# Designing a nanobody against a bacterial antitoxin

Target, a bacterial antitoxin: MLAVNYSTIRENLKTYCDKVTDESETVIVTRKGEKNVVLISLEEWNALQKAARNAEYLAMLDRSIEQLSSGNGQSHELIEVNDE

Starting nanobody, numbered sequentially along its chain: QVQLQESGGGLVQAGSSLRLACAATGSTSSIVAMGWYRQAPGKQRGMVAIITKGGLTLYADSVKGRFTISRDNAKNTVYLQMNSLKPEDTATYYCHAIVVTTRGGDTDYYDYWGQGTQVTVSS

Modelled complex:
């Protein structure tokens, strides 16, 4: 993970984009007032979203099972399908 | 193809620490993220931590501040440092990898899993 000021990024944008996509680098773009941004590859962003979506789904599933077990609802075993 | 080999599980007392390791072999250049999931009896398999190839991390709320994921890119190995262990952390811990492929302009994401390692925390 690299921290690089905005001016250096502006003057060398292609170089840092190539580091991010080709060298699997994460770049923190530092700006005045701590208005920082992160450069990451689209592939890494999508992997994080996949993981976050799966974690949210599993948390929702556990809450639903807890409600059914404590109430008068019908319980139904759900099959996890996140394997290959 | 990717193969994942976990190590470092065991039986410990509450308040103790453990470090899990997962070594990836095979077509490892396509791995975009690695991490850990766990499954306790009667629960669904849940995400614990994930780290991307670039070093971005995501943690489950229940482990934030106690667990640290790290990676060694040269060894294609991910580690989970587990501190201040609680009985609630008792589970089978599975190594996880996300692989990206591109065929004919399409990009697909695949999950690979290890066999799991048991962590048991006694009170």

All structures and binding outcomes here were computed rather than measured.

## Round 1

The changes were L58->I/Y109->H/Y112->R. Binder L58 grazed target L48 and A52, Y109 in CDR3 hydrogen-bonded to target N46, and Y112 had no lasting contact. The variant was predicted to bind more weakly than the starting design. It had no reliable pose, leaving the cause unclear.

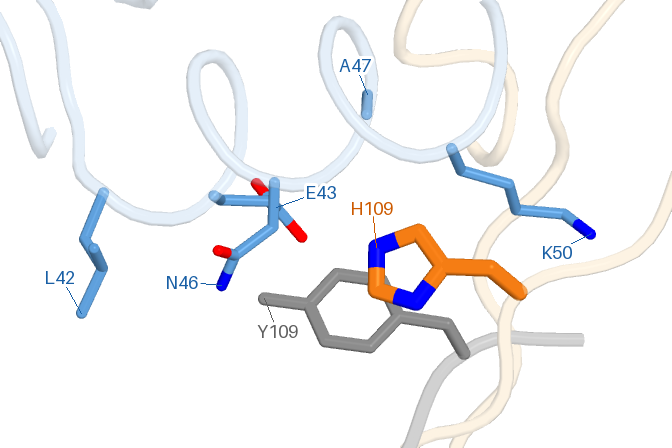
Y109->H near target N46 and A47, with the old side chain gray, the new one orange and target residues blue. In every panel, a dashed line is a polar contact in that particular model; only those that persist from model to model count as bonds in the text.

## Round 2

T52->R/K53->Y/G54->Y altered CDR2. Binder T52 hydrogen-bonded to target E44 and touched L48, K53 rested on target S24, and the G54 backbone hydrogen-bonded to target T26 and E44. Predicted affinity fell sharply. No pose could be trusted, but bulky replacements may have crowded this closely fitting loop.

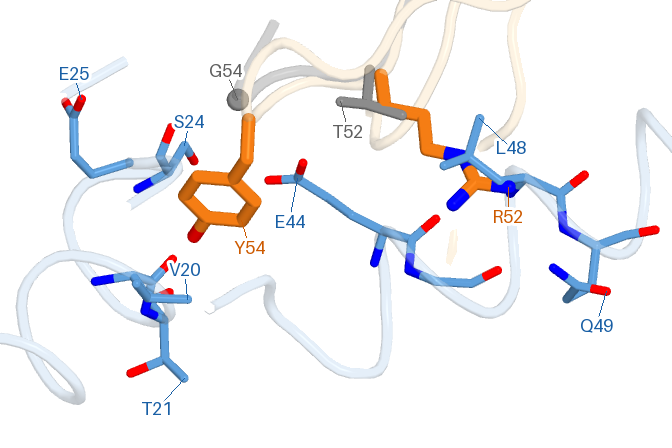
T52->R/G54->Y overlaid on the earlier pose, near target S24, E44 and L48.

## Round 3

V100->N/Y109->M replaced the CDR3 valine lying against target E43 and the tyrosine bonded to target N46. Predicted affinity was essentially unchanged, and neither change was kept. Binder N100 hydrogen-bonded to target E43, M109 lay along target E43, N46, A47 and K50, and binder K53 gained a salt bridge to E43. These gains may only have offset the lost tyrosine bond.

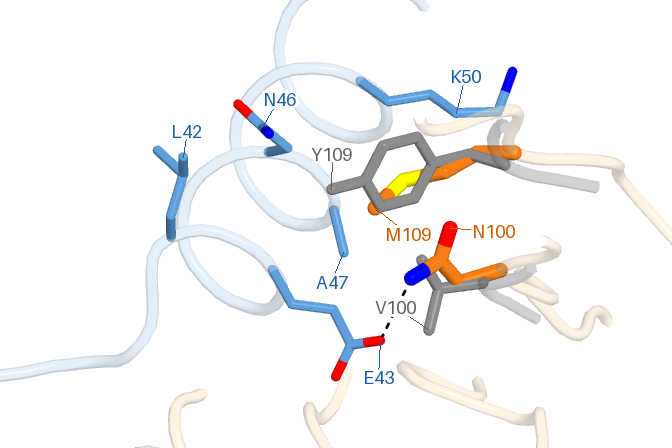
V100->N/Y109->M beside target E43, N46, A47 and K50.

## Round 4

I98->D put an acid in CDR3 where isoleucine had packed against target A47 and K50. The variant was predicted to bind more tightly and became the best design so far. Binder D98 formed a salt bridge with target K50, already paired with binder D111. The pose shifted: binder I50 reached target L48, while V32 loosened from target E43 and E44 and Y109 lost its bond to target N46. Matching the lysine's charge apparently outweighed those losses.

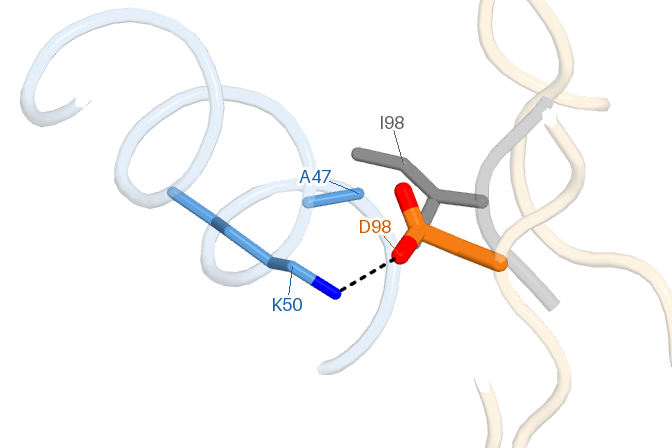
I98->D beside target A47 and K50.

## Round 5

D111->Q removed the charge from the other CDR3 partner of target K50. This was expected to reduce affinity and was dropped. Binder Q111 still hydrogen-bonded to the lysine, but a neutral amide probably could not replace the attraction of a salt bridge.

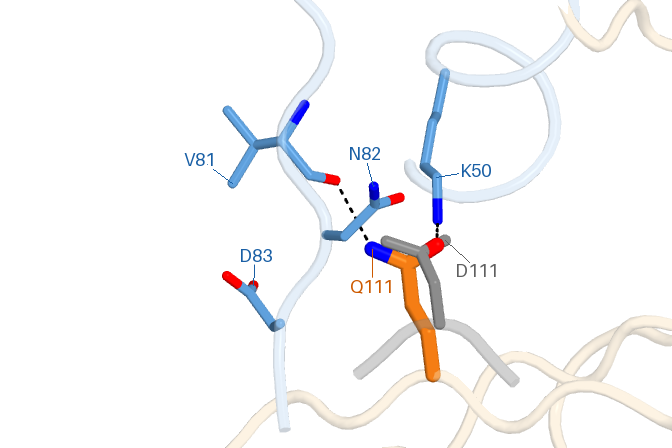
D111->Q beside target K50.

## Round 6

In V32->T/G54->L, the CDR1 valine had brushed target E43, E44 and A47, and the CDR2 glycine's backbone had bonded to E44. The variant was expected to be a much weaker binder. Without a dependable pose the cause was uncertain, though glycine 54 had again given way to something larger.

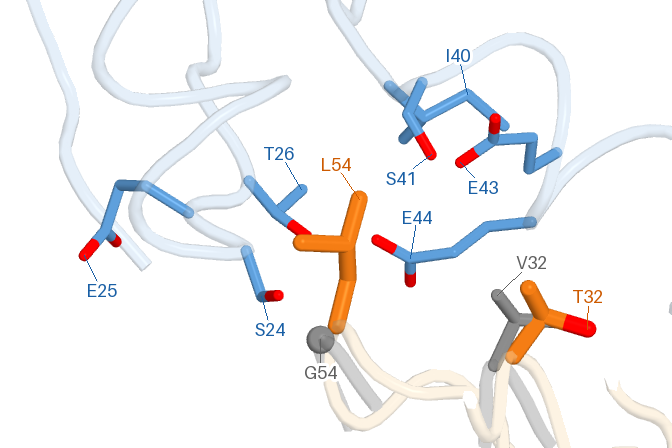
V32->T/G54->L overlaid on the earlier pose, near target T26, E43 and E44.

## Round 7

I50->T/T52->V swapped polar and nonpolar character at two CDR2 sites. Binder I50 touched target L48 and A51, while T52 bonded to target E44 and touched L48. The pair was predicted to stabilize the complex and was carried forward.

Binder T50 kept the A51 contact, and V52 packed against E44 and L48 without a hydrogen bond. In a shifted pose the framework engaged: binder Y37 met target N54, R38 formed a salt bridge with target E56, and the M47 backbone bonded to that of N54. Valine may suit the neighboring leucine, and the smaller threonine may have allowed the shift, but their effects were not separated.

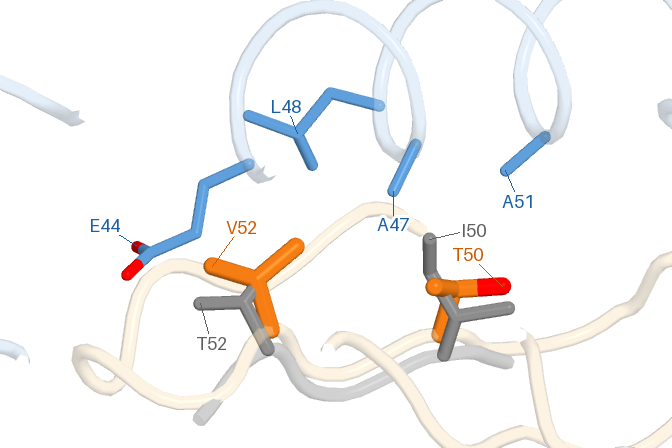
I50->T/T52->V beside target E44, L48 and A51.

## Round 8

T50->I/L58->T/D111->Q changed binder residues touching target A51, A51 and A52, and K50, respectively. Predicted affinity dropped steeply, and no credible pose emerged. Neutralizing D111 had been unfavorable alone, and restoring isoleucine or shortening leucine may have added to the cost.

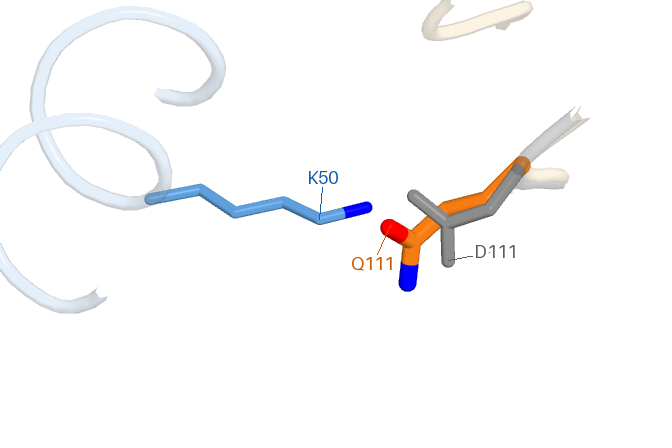
D111->Q overlaid on the earlier pose, near target K50.

## Round 9

V100->P/R103->K/Y109->F altered CDR3, where V100 lay against target E43, R103 made no consistent contact and Y109 now only skimmed target N46. Predicted affinity rose, making this the best design so far. Binder P100 retained the E43 contact, K103 stayed uninvolved, and F109 packed against target N46 and A47. The ring may have fitted the helix better without its hydroxyl, and proline may have stiffened the loop, though no change could be credited individually.

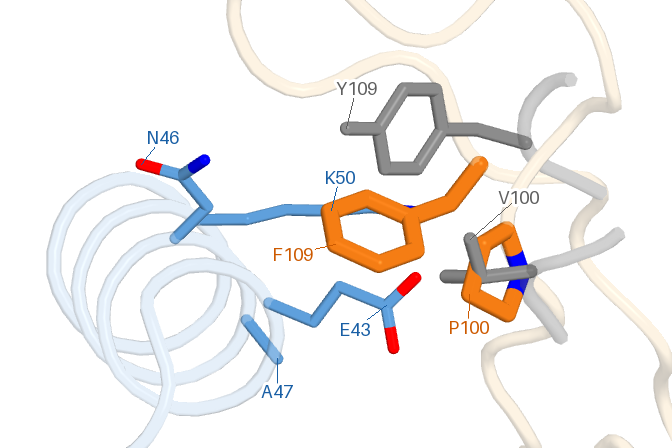
V100->P/Y109->F beside target E43, N46 and A47, with the old binder overlaid on the new pose.

## Round 10

G54->F/L56->F placed aromatic rings in CDR2. The glycine backbone bonded to target T26 and E44, and the leucine lay against target I40 and L48. The pair was predicted to destabilize the complex greatly. Binder F54 touched target T26 and V38 but lost the backbone bond to T26, and F56 lost I40. The rings probably disturbed the loop's close fit.

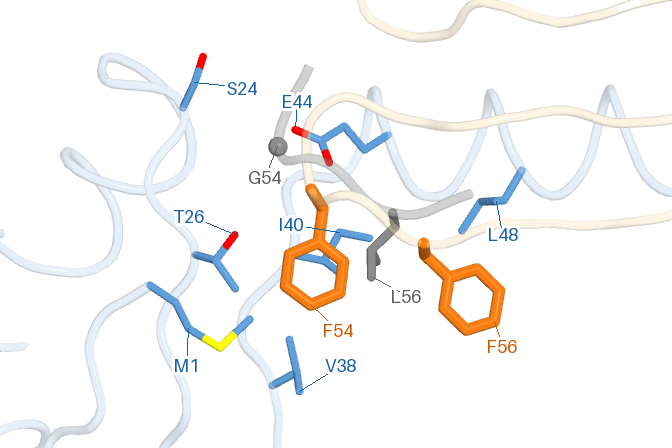
G54->F/L56->F among target T26, V38, I40, E44 and L48.

## Round 11

A33->L/L58->W/G105->Q enlarged three binder residues. A33 grazed target A47, L58 packed against target A51, A52 and V81, and G105 brushed target N46. The variant was predicted to bind far more weakly. Binder L33 gained packing on target A47 and L48, but W58 merely grazed target A55 and Q105 had no stable partner. The pose moved, breaking the framework contacts of Y37 and R38 with target N54 and E56. The added bulk may have displaced the binder.

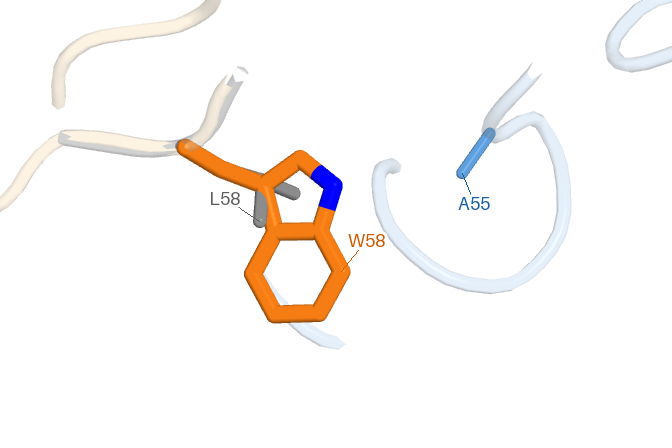
L58->W near target A55, with the old binder overlaid on the new pose.

## Round 12

G54->Y was the sole change, at the glycine whose backbone bonded to target T26 and E44. It was expected to reduce affinity severely. Binder Y54 hydrogen-bonded to the backbone of target V20 and touched S24 and E44, but its own backbone lost the E44 bond. New contacts evidently did not compensate. The loop may need glycine's small size or the backbone angles it allows.

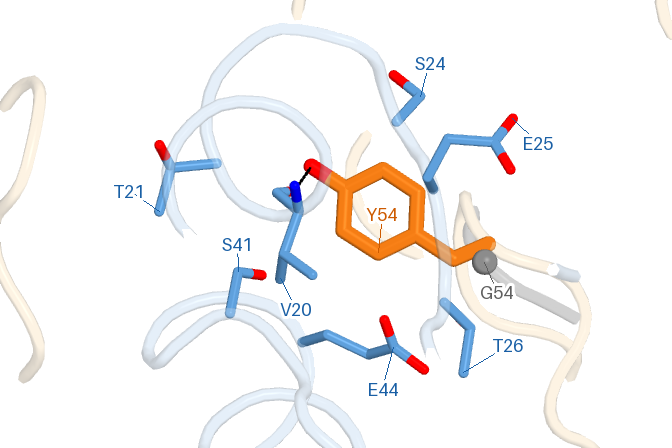
G54->Y among target V20, S24, T26 and E44.

## Round 13

V52->K/G54->Q/L56->K introduced long polar side chains into CDR2. Binder V52 and L56 covered target L48 and touched E44 and I40, respectively, while G54 supplied its backbone bonds. Predicted affinity fell a long way, with no convincing pose. Besides the loss of glycine, lysines were probably poor partners for the hydrophobic I40 and L48.

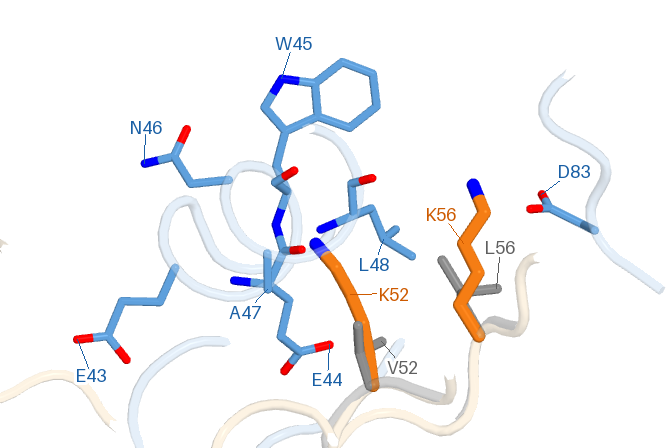
V52->K/L56->K overlaid on the earlier pose, near target E44 and L48.

## Round 14

The changes were V52->I/T57->V/D98->S. Binder V52 touched target E44 and L48, T57 brushed the target's tail at N82 to E84, and D98 paired with target K50. The result was expected to be a far weaker binder. Binder I52 kept the valine's contacts, V57 left the tail, and S98 scarcely reached K50. The lost salt bridge was a likely cause, although binder L56 also slipped off target L48.

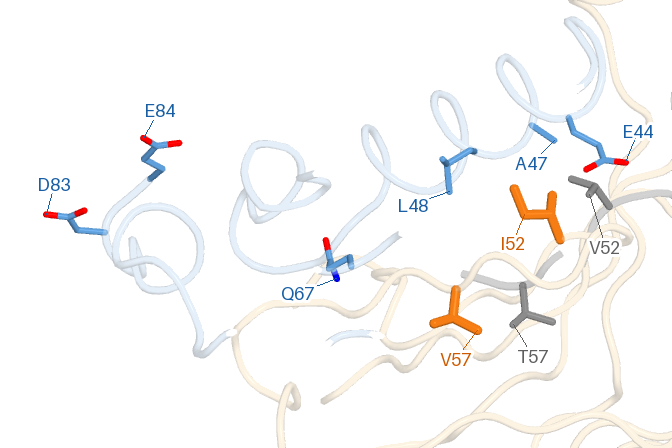
V52->I/T57->V near target E44, L48, D83 and E84.

## Round 15

V32->R/G54->N replaced the CDR1 valine resting on target E43 and E44 and the glycine bonded to target T26 and E44. The pair was predicted to destabilize the complex substantially. Binder R32 formed a salt bridge with E43, and N54 hydrogen-bonded to T26 and E44. These favorable-looking contacts did not explain the result, but it fitted the pattern of every other replacement of binder G54.

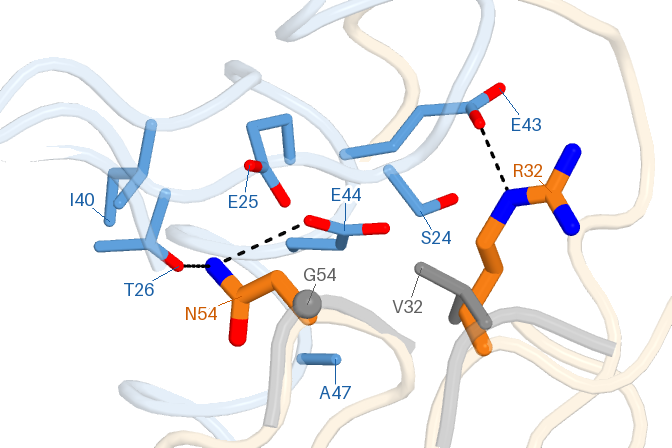
V32->R/G54->N near target T26, E43 and E44.

## Round 16

Y59->F removed the hydroxyl from a CDR2 tyrosine touching the target's terminal E84. Predicted affinity held about level, and the tyrosine stayed. Binder F59 had no persistent contact, suggesting that this touch on the tail contributed little.

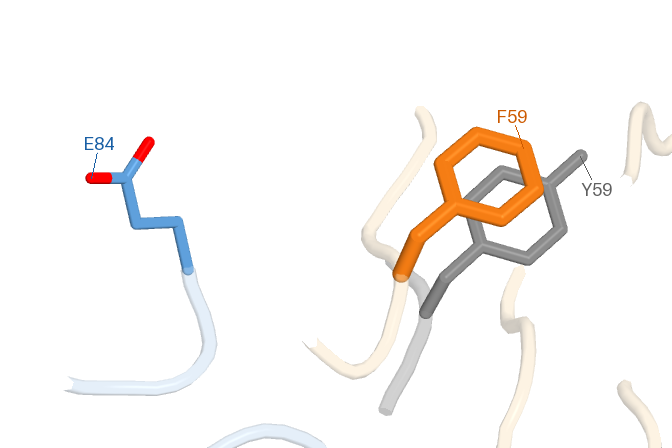
Y59->F near target E84.

## Round 17

D98->E/F109->V lengthened the CDR3 acid paired with target K50 and shrank the residue covering target N46 and A47. The variant was predicted to bind more weakly. Binder E98 preserved the salt bridge, whereas V109 lost that packing and only grazed K50. Losing the ring was the likelier cause, though the longer acid may also have mattered.

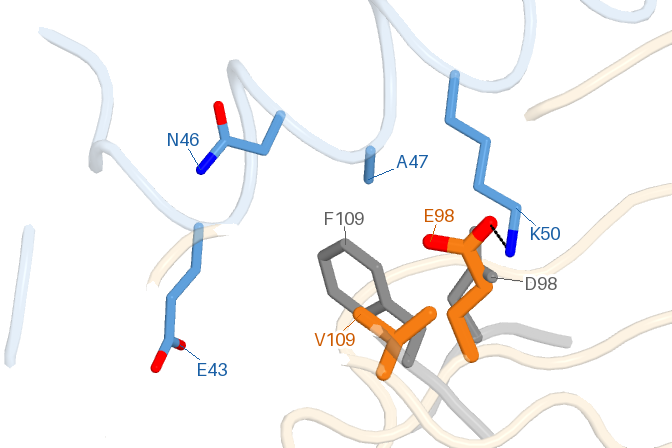
D98->E/F109->V near target N46, A47 and K50.

## Round 18

L56->D/L58->M replaced two CDR2 leucines, the first against target I40 and L48, the second against target A51, A52 and V81. Predicted affinity fell heavily, and the binder could not be placed reliably. Burying aspartate against hydrophobic residues would be costly, but methionine's share remained unknown.

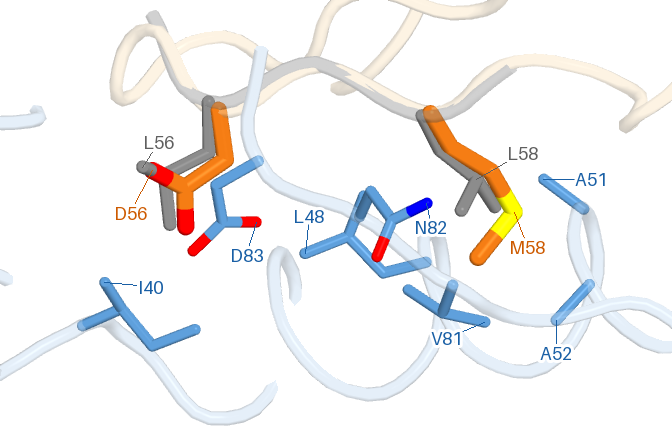
L56->D/L58->M overlaid on the earlier pose, near target I40, L48, A51, A52 and V81.

## Round 19

In V32->Y/T107->Q, the CDR1 valine had packed against target E43 and E44, and the CDR3 threonine had skimmed target N46. The variant was expected to be a weaker binder and was not kept. Binder Y32 touched only E43, Q107 stayed marginal, and P100 lost its E43 contact. The ring may have crowded the neighboring CDR3 loop.

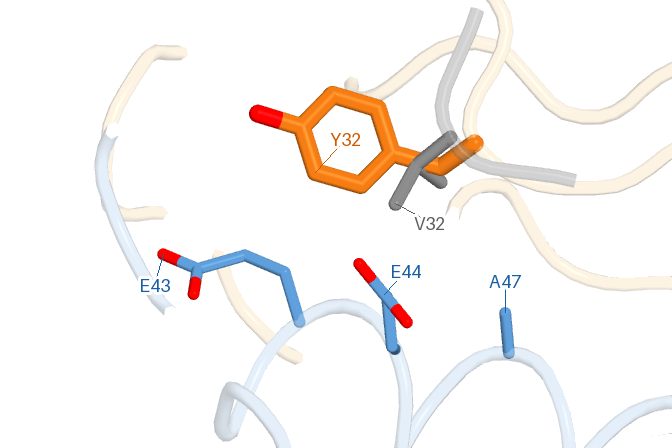
V32->Y near target E43, E44 and A47.

## The final design and what the target favors

The best design came from round 9 and carried I50->T/T52->V/I98->D/V100->P/R103->K/Y109->F. It was predicted to bind much more tightly than the starting nanobody, with moderate confidence in the modelled interface.

Final sequence: QVQLQESGGGLVQAGSSLRLACAATGSTSSIVAMGWYRQAPGKQRGMVATIVKGGLTLYADSVKGRFTISRDNAKNTVYLQMNSLKPEDTATYYCHADVPTTKGGDTDFYDYWGQGTQVTVSS

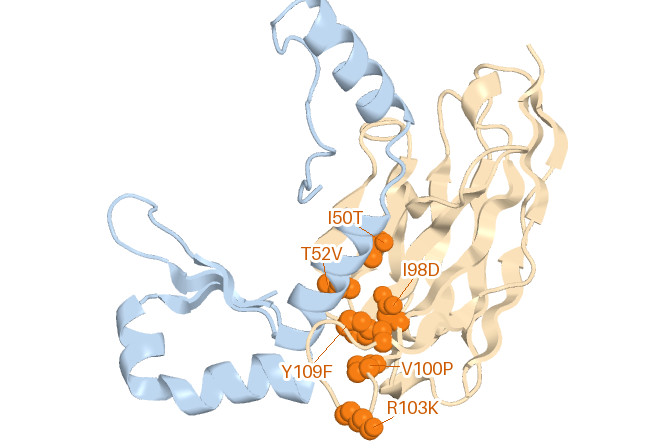
The whole final complex, with the target pale blue, the binder pale orange and side chains that differ from the start as orange spheres.

The predictions favored acids at binder positions 98 and 111, both facing target K50, a preference supported by single changes at each. In CDR2 they favored glycine at 54, its backbone bonded to target T26 and E44. Around it, moderately sized hydrophobic residues, binder V52, L56 and L58, covered target I40, L48, A51 and A52, with the small T50 alongside.

On the target helix, the predictions favored compact binder V32 and P100 beside E43 and an aromatic F109 over N46 and A47, although these preferences came from combined changes. Framework residues Y37, R38 and M47 extended the interface to target N54 and E56.

The predictions argued against replacing binder G54, neutralizing either acid, or putting charges or large rings in place of the CDR2 hydrophobic residues. Extra contacts brought no predicted benefit when they came at the expense of these features.